User: The target is an RloB family protein from Bacilli: MGRKPKNKSLKKEIKIYCEGKTEKIYFDLLKQKYRLPHVNVRIKGEKGQSIALVQYVLRSLDKMRLTERNKIDKILVVFDKDDDSWEAIEKAFKLAKANNIGVCFSNECFELWLLGHFEKIQNKKKWSRKLLYAKLTQILKIKSYEDEKANKIIIQRIFTKIDATESNCDNFSDDFKKMNYCDMKNTIKEIFESNVK
The starting binder is a nanobody (VHH): QVQLQESGGGLVQAGGSLRLSCVASGRSVSDDISVWFRQAPGKERKFVAAILQGDTSYAESVKGRFTISRDNAKNTVHLQMNSLKPEDTAVYYCHSEDFGTGAEYWGKGTQVTVSS

Here is the predicted structure of the unmutated complex.
Amino acid sequence: MGRKPKNKSLKKEIKIYCEGKTEKIYFDLLKQKYRLPHVNVRIKGEKGQSIALVQYVLRSLDKMRLTERNKIDKILVVFDKDDDSWEAIEKAFKLAKANNIGVCFSNECFELWLLGHFEKIQNKKKWSRKLLYAKLTQILKIKSYEDEKANKIIIQRIFTKIDATESNCDNFSDDFKKMNYCDMKNTIKEIFESNVK
Amino acid sequence: QVQLQESGGGLVQAGGSLRLSCVASGRSVSDDISVWFRQAPGKERKFVAAILQGDTSYAESVKGRFTISRDNAKNTVHLQMNSLKPEDTAVYYCHSEDFGTGAEYWGKGTQVTVSS
Repeated sequence: MGRKPKNKSLKKEIKIYCEGKTEKIYFDLLKQKYRLPHVNVRIKGEKGQSIALVQYVLRSLDKMRLTERNKIDKILVVFDKDDDSWEAIEKAFKLAKANNIGVCFSNECFELWLLGHFEKIQNKKKWSRKLLYAKLTQILKIKSYEDEKANKIIIQRIFTKIDATESNCDNFSDDFKKMNYCDMKNTIKEIFESNVK
Repeated sequence: QVQLQESGGGLVQAGGSLRLSCVASGRSVSDDISVWFRQAPGKERKFVAAILQGDTSYAESVKGRFTISRDNAKNTVHLQMNSLKPEDTAVYYCHSEDFGTGAEYWGKGTQVTVSS
């Protein structure tokens, strides 16, 4: 298979908006792995501001000309429970759904997905942000994951184990309000794997 | 068979320098994440430095003193260690990780001893 479909003018853009550098690095690695140049990943807003991120995307769409909007296939926002109230999270979900914006949500944080690169996630143990950071620090044999989570090479070391997530991440909660919940497996299938057919 | 062989360790006085080499055979490491780890006596193995495609990362304790590099023509990874301290005393391990598959390869290690 070549690097792109034969008719590039028909391949619509996929926009992904993240709150943090860790997620952006990871999604850019997925873009590279699947050879998807039409996927564009950006950092917008600040952590703990999930509703504001969705509102930013909506304002951006409202300002676009119709010809620009017609070039967009899908929009995805990526955020965590972490520092947000449940009320803010539920409003963000509702607003995104009403406007056909996809959500990739993690409870408690994205690092749950990252841990799944190394070990099976069992639903009975609740993986808080603090526990995830400590565990990744140990696994990666570094001084502090928190200090290194925006380091591209550190995230690349995690990414090399992505195939392990197939079996390690098959027992997440069905309820986004209960740990351990993460949309990444479905996101990869819908956004990345579906585009290699 | 894939093998990683470290060399260049030894005994050196504090403030001195050593250059470690890791020669790979059985496959090319030019597209791998190449990593140096070290293990001090009685301690867990810890990250020192990594390189991928010219991008580098260092543990805070070695920044400015150590330099990782790769010679793709010789299938070799180097660790230049300057301004050595007794705290740098450890067995240094070469590690290579296939970016595409996640397969890992380890060297047997080389001893570095820094005397005061």
Where do they meet?

Reply: All structures and binding effects here are computed, not measured. Numbering runs sequentially along each chain, not by an antibody scheme.

The binder's framework residues F37, R45 and F47 meet the target's K141–I142 loop. CDR2 lies against target N151–Q156, while CDR1 and CDR3 cover a helical surface bearing Q156, R157, T160 and K161. Each variant is compared with the parent sequence, the best design so far.

User: Does T56G/S57F make this nanobody a weaker binder?

Reply: Yes, far weaker in the prediction. In the parent's CDR2, S57 hydrogen-bonds to target N151 and rests against I153, which binder T56 only grazes. The variant has no reliable placement. Phenylalanine cannot keep that bond and glycine may loosen the loop, so either could be responsible.

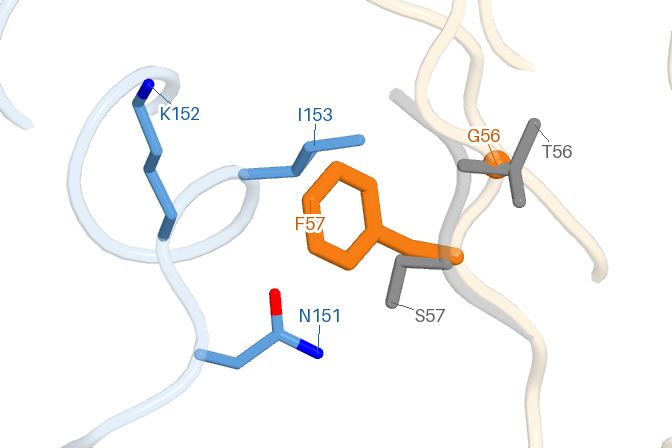
T56G/S57F is overlaid on the parent's pose, with old side chains gray, new ones orange, and target N151, K152 and I153 blue. The close-ups each come from a single predicted structure, whose polar contacts are dashed; the text goes by what most predictions agree on, which may be fewer bonds.

User: What does E97D/F99D do to binding?

Reply: It greatly weakens predicted binding. In CDR3, E97 hydrogen-bonds to target T160 and forms a salt bridge with K161, while binder F99 lies against Q156 and T160. No convincing complex emerges, perhaps because of shorter reach at 97, lost nonpolar surface at 99, or both.

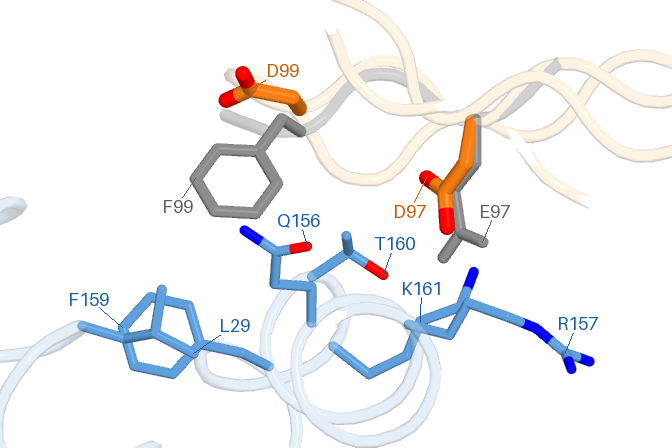
E97D/F99D is overlaid on the parent's pose near target Q156, T160 and K161.

User: Does the E104L variant show enhanced affinity over the parent sequence?

Reply: No, predicted affinity is sharply diminished. CDR3's E104 lies along target K161 and pairs with its charge. Leucine cannot form that salt bridge, which probably explains why the binding mode becomes uncertain.

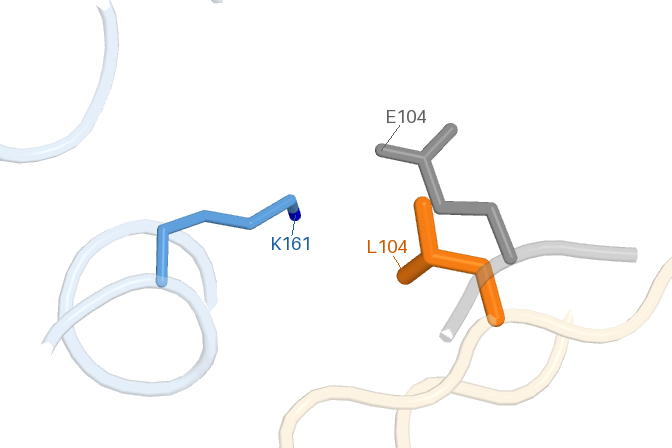
E104L is shown beside target K161.

User: Does I33L/L52Q make it a weaker binder?

Reply: Yes, it is modelled as much weaker. CDR1's I33 nestles against target Q156, R157 and T160, and CDR2's L52 also meets Q156. The variant cannot be placed confidently; altered branching or added polarity may spoil the fit.

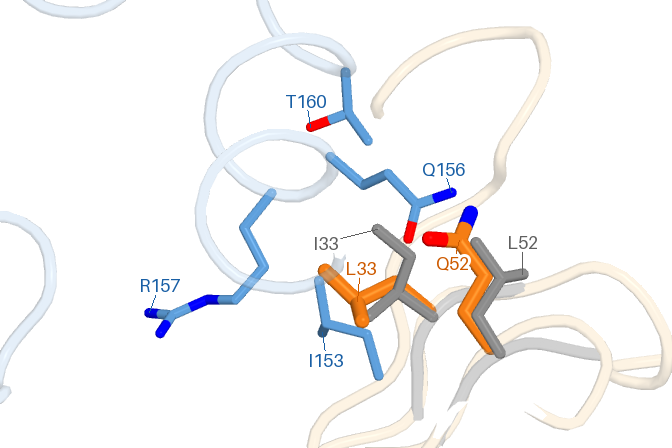
I33L/L52Q is overlaid on the parent's pose near target Q156, R157 and T160.

User: What does I51Y/G102W do to binding?

Reply: Computed binding falls steeply. CDR2's I51 only brushes target I153, but CDR3's G102 uses its backbone to hydrogen-bond with T160 and K161. No dependable pose remains. Tryptophan may obstruct that close approach, though tyrosine could contribute too.

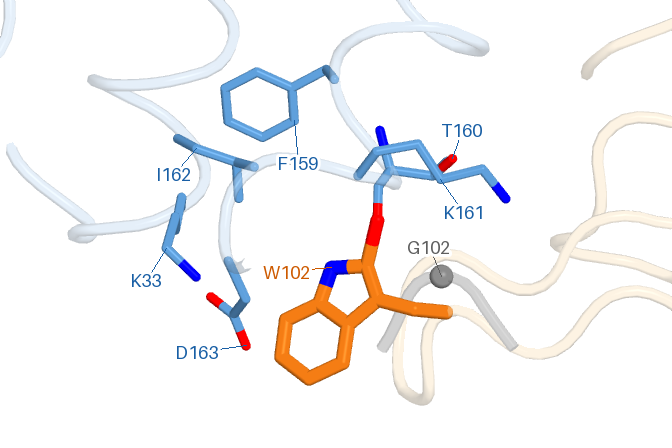
G102W is shown near target F159 through D163.

User: Does G102R show enhanced affinity over the parent sequence?

Reply: No, expected affinity is greatly diminished. This edit alone leaves the docking uncertain, suggesting that the backbone bonds to target T160 and K161 depend on glycine's small size or flexibility.

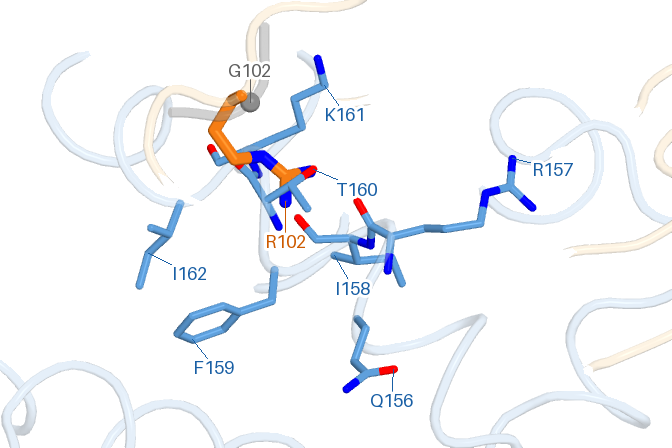
G102R is overlaid on the parent's pose near target Q156 through I162.

User: Does G102H make it a weaker binder?

Reply: Yes, far weaker by prediction. Histidine is smaller than tryptophan and usually neutral, yet again no credible pose against target T160 and K161 appears. Losing glycine looks like the common problem.

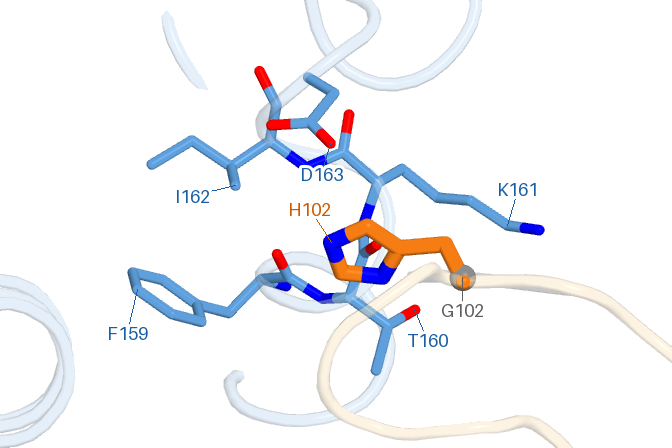
G102H is overlaid on the parent's pose near target F159 through D163.

User: What does D98Y do to binding?

Reply: It strengthens predicted binding and is carried forward. Both the old and new CDR3 residues merely skim target T160, so the contacts do not explain the gain.

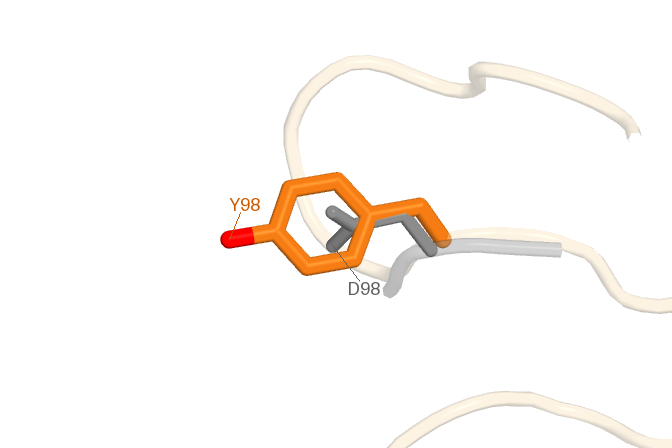
D98Y is shown with no target residue close enough to draw.

User: Does I33Y/S57F show enhanced affinity over the new parent sequence?

Reply: No, modelled affinity is much diminished, and the pose is unresolved. Tyrosine may crowd target Q156, R157 and T160, where binder I33 fits, while S57F again removes the hydroxyl that bonds to target N151. Their effects cannot be separated.

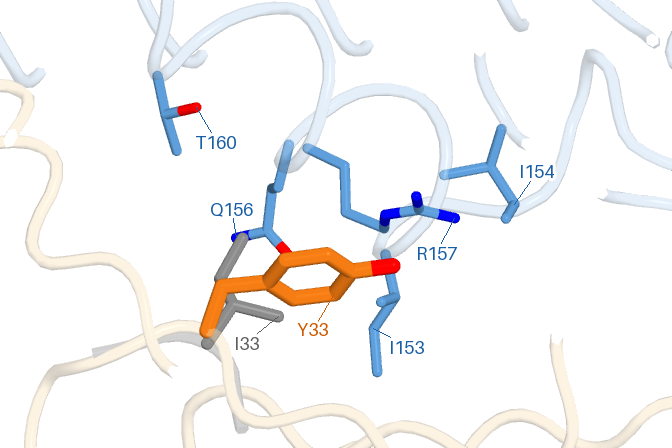
I33Y is overlaid on the parent's pose near target Q156, R157 and T160.

User: Does G100L make it a weaker binder?

Reply: Yes, it is predicted to be far weaker, with no trustworthy placement. CDR3's G100 has only glancing contact with target T160, I162 and D163, which hardly explains the loss. The loop's shape may require glycine.

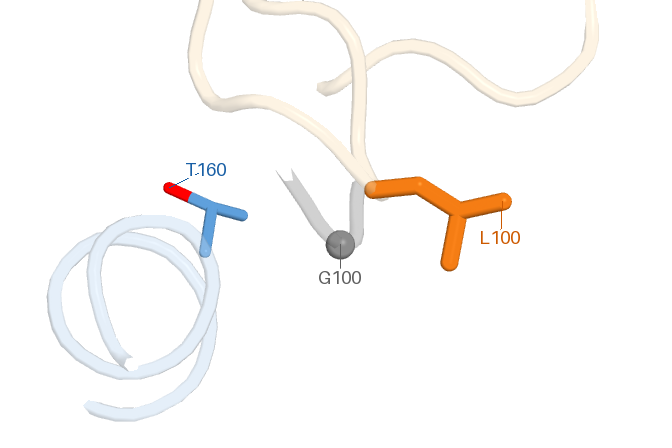
G100L is shown near target T160.

User: What does S57D do to binding?

Reply: It severely weakens computed binding. Serine bonds to target N151 beside nonpolar I153, whereas the variant finds no clear pose. Aspartate's charge may be costly to bury there.

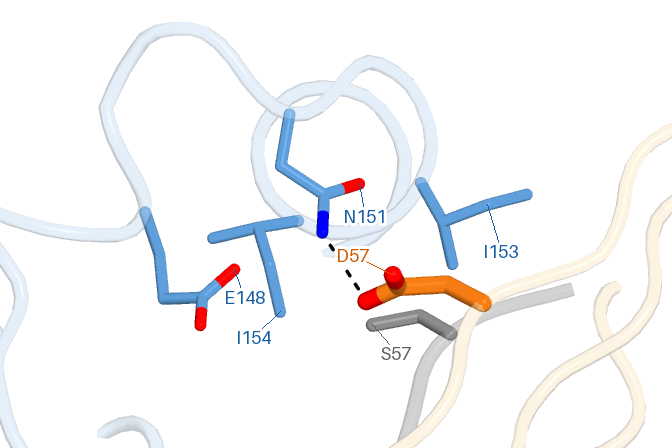
S57D is shown with target E148, N151, I153 and I154.

User: Does L52F/F99M show enhanced affinity over the parent sequence?

Reply: Yes, predicted affinity is greatly enhanced, and both edits are kept. F52 sits against target Q156, as leucine does. The parent's F99 now meets target F159 and T160, while M99 retains only T160. A broader ring at 52 or a flexible chain at 99 might fit better, but the contacts do not settle it.

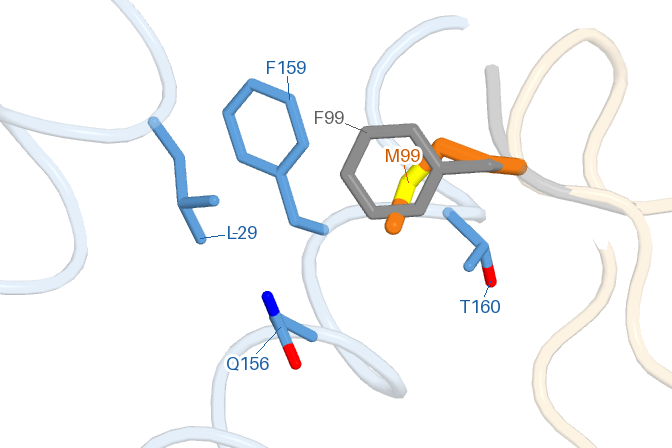
F99M is shown with target L29, Q156, F159 and T160.

User: Does S57T/Y98Q make it a weaker binder?

Reply: No, a stronger one in the prediction, so both edits join the parent sequence. T57 keeps the hydrogen bond to target N151 and the contact with I153, and adds packing against N151, plausibly through its methyl group. Q98, like tyrosine, scarcely reaches target T160. Elsewhere, binder I33 picks up contact with T160, and binder D55 loses its salt bridge to target K152. Neither edit can take sole credit.

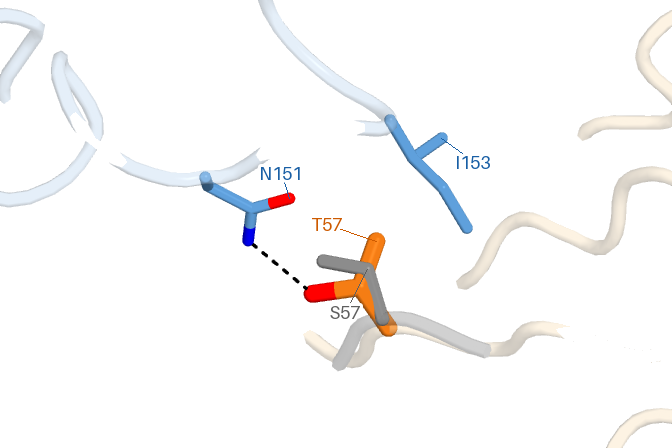
S57T is shown with target N151 and I153.

User: What does F52H/E104D do to binding?

Reply: Nothing notable; modelled binding holds about steady, and the parent sequence stays. H52 only brushes target I153 and Q156, giving up phenylalanine's closer contact with Q156. D104 loses packing against target K161 but keeps the salt bridge, suggesting that charge matters more than length there.

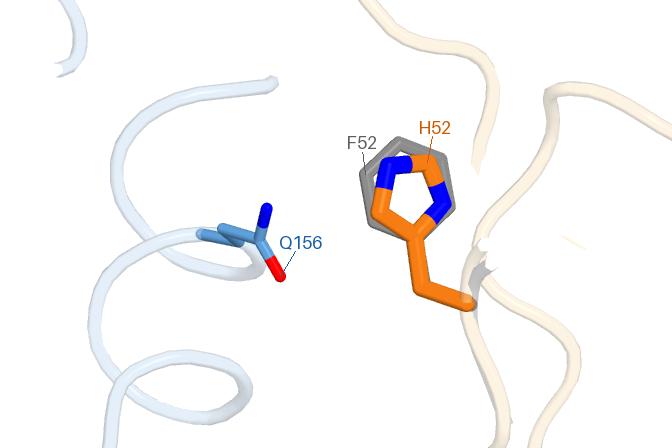
F52H is shown beside target Q156.

User: Does F52K/E97N show enhanced affinity over the parent sequence?

Reply: No, computed affinity is greatly diminished, with no well-defined complex. In this parent, E97 lies against target R157 in a salt bridge, which asparagine cannot preserve. Lysine replaces the ring against target Q156. Both edits shift the charge positive near a basic surface, a plausible cause.

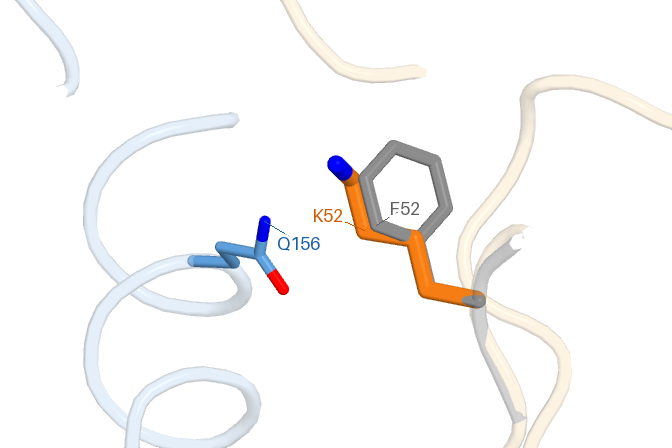
F52K is overlaid on the parent's pose beside target Q156.

User: Does T57S/E104G make it a weaker binder?

Reply: Yes, it is predicted to be much weaker. S57 still bonds to target N151 but no longer packs against it, and G104 abandons target K161. Binder E97 also loses packing against target R157. Gains between binder D55 and target K152, M99 and F159, and the G100 and T160 backbones do not compensate. Since earlier parents tolerate S57, E104G is the likelier cause, though it is not isolated.

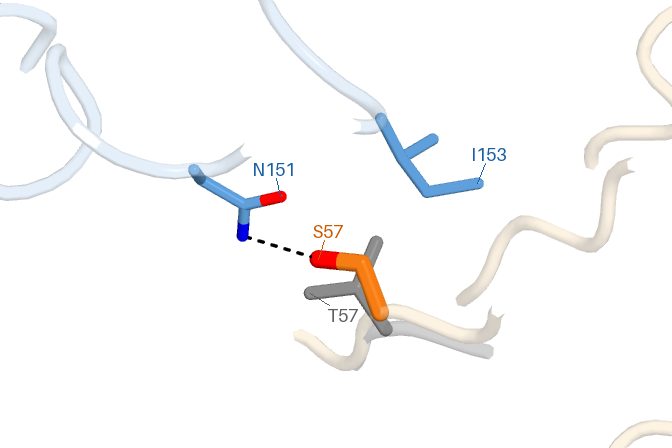
T57S is shown with target N151 and I153.

User: Which design is best overall?

Reply: The L52F/S57T/D98Q/F99M design, predicted to bind far better than the start, with a confidently modelled interface: QVQLQESGGGLVQAGGSLRLSCVASGRSVSDDISVWFRQAPGKERKFVAAIFQGDTTYAESVKGRFTISRDNAKNTVHLQMNSLKPEDTAVYYCHSEQMGTGAEYWGKGTQVTVSS

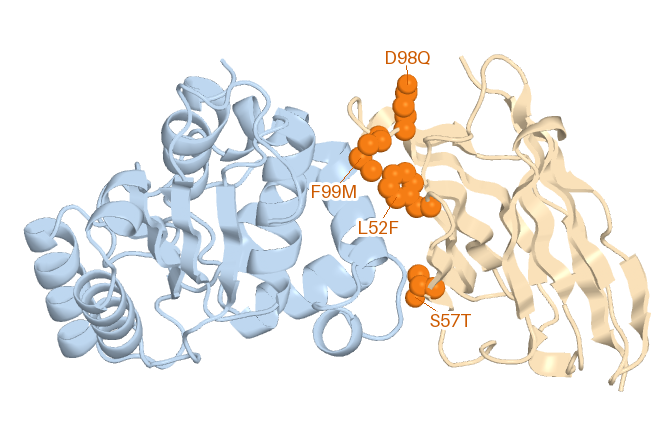
The final complex shows the target pale blue, the binder pale orange, and side chains that differ from the start as orange spheres.

User: What does this target want from a binder?

Reply: The predictions favor glycine at binder 102, whose backbone bonds to target T160 and K161, and glycine at 100. They favor an acid at 104 facing target K161, and a small hydroxyl-bearing residue at 57 for target N151.

Paired edits suggest keeping I33 and E97 against the helical surface, and combining F52 on target Q156 with M99 on T160. Position 98 accepts varied side chains. Framework F37, R45 and F47 hold the target's K141–I142 loop, though no edit tests them.

Avoid replacing those glycines, removing the negative charge at 104, or putting aspartate at 57. Aromatics at 33 or 57 and added positive charge near the basic helix also look unfavorable.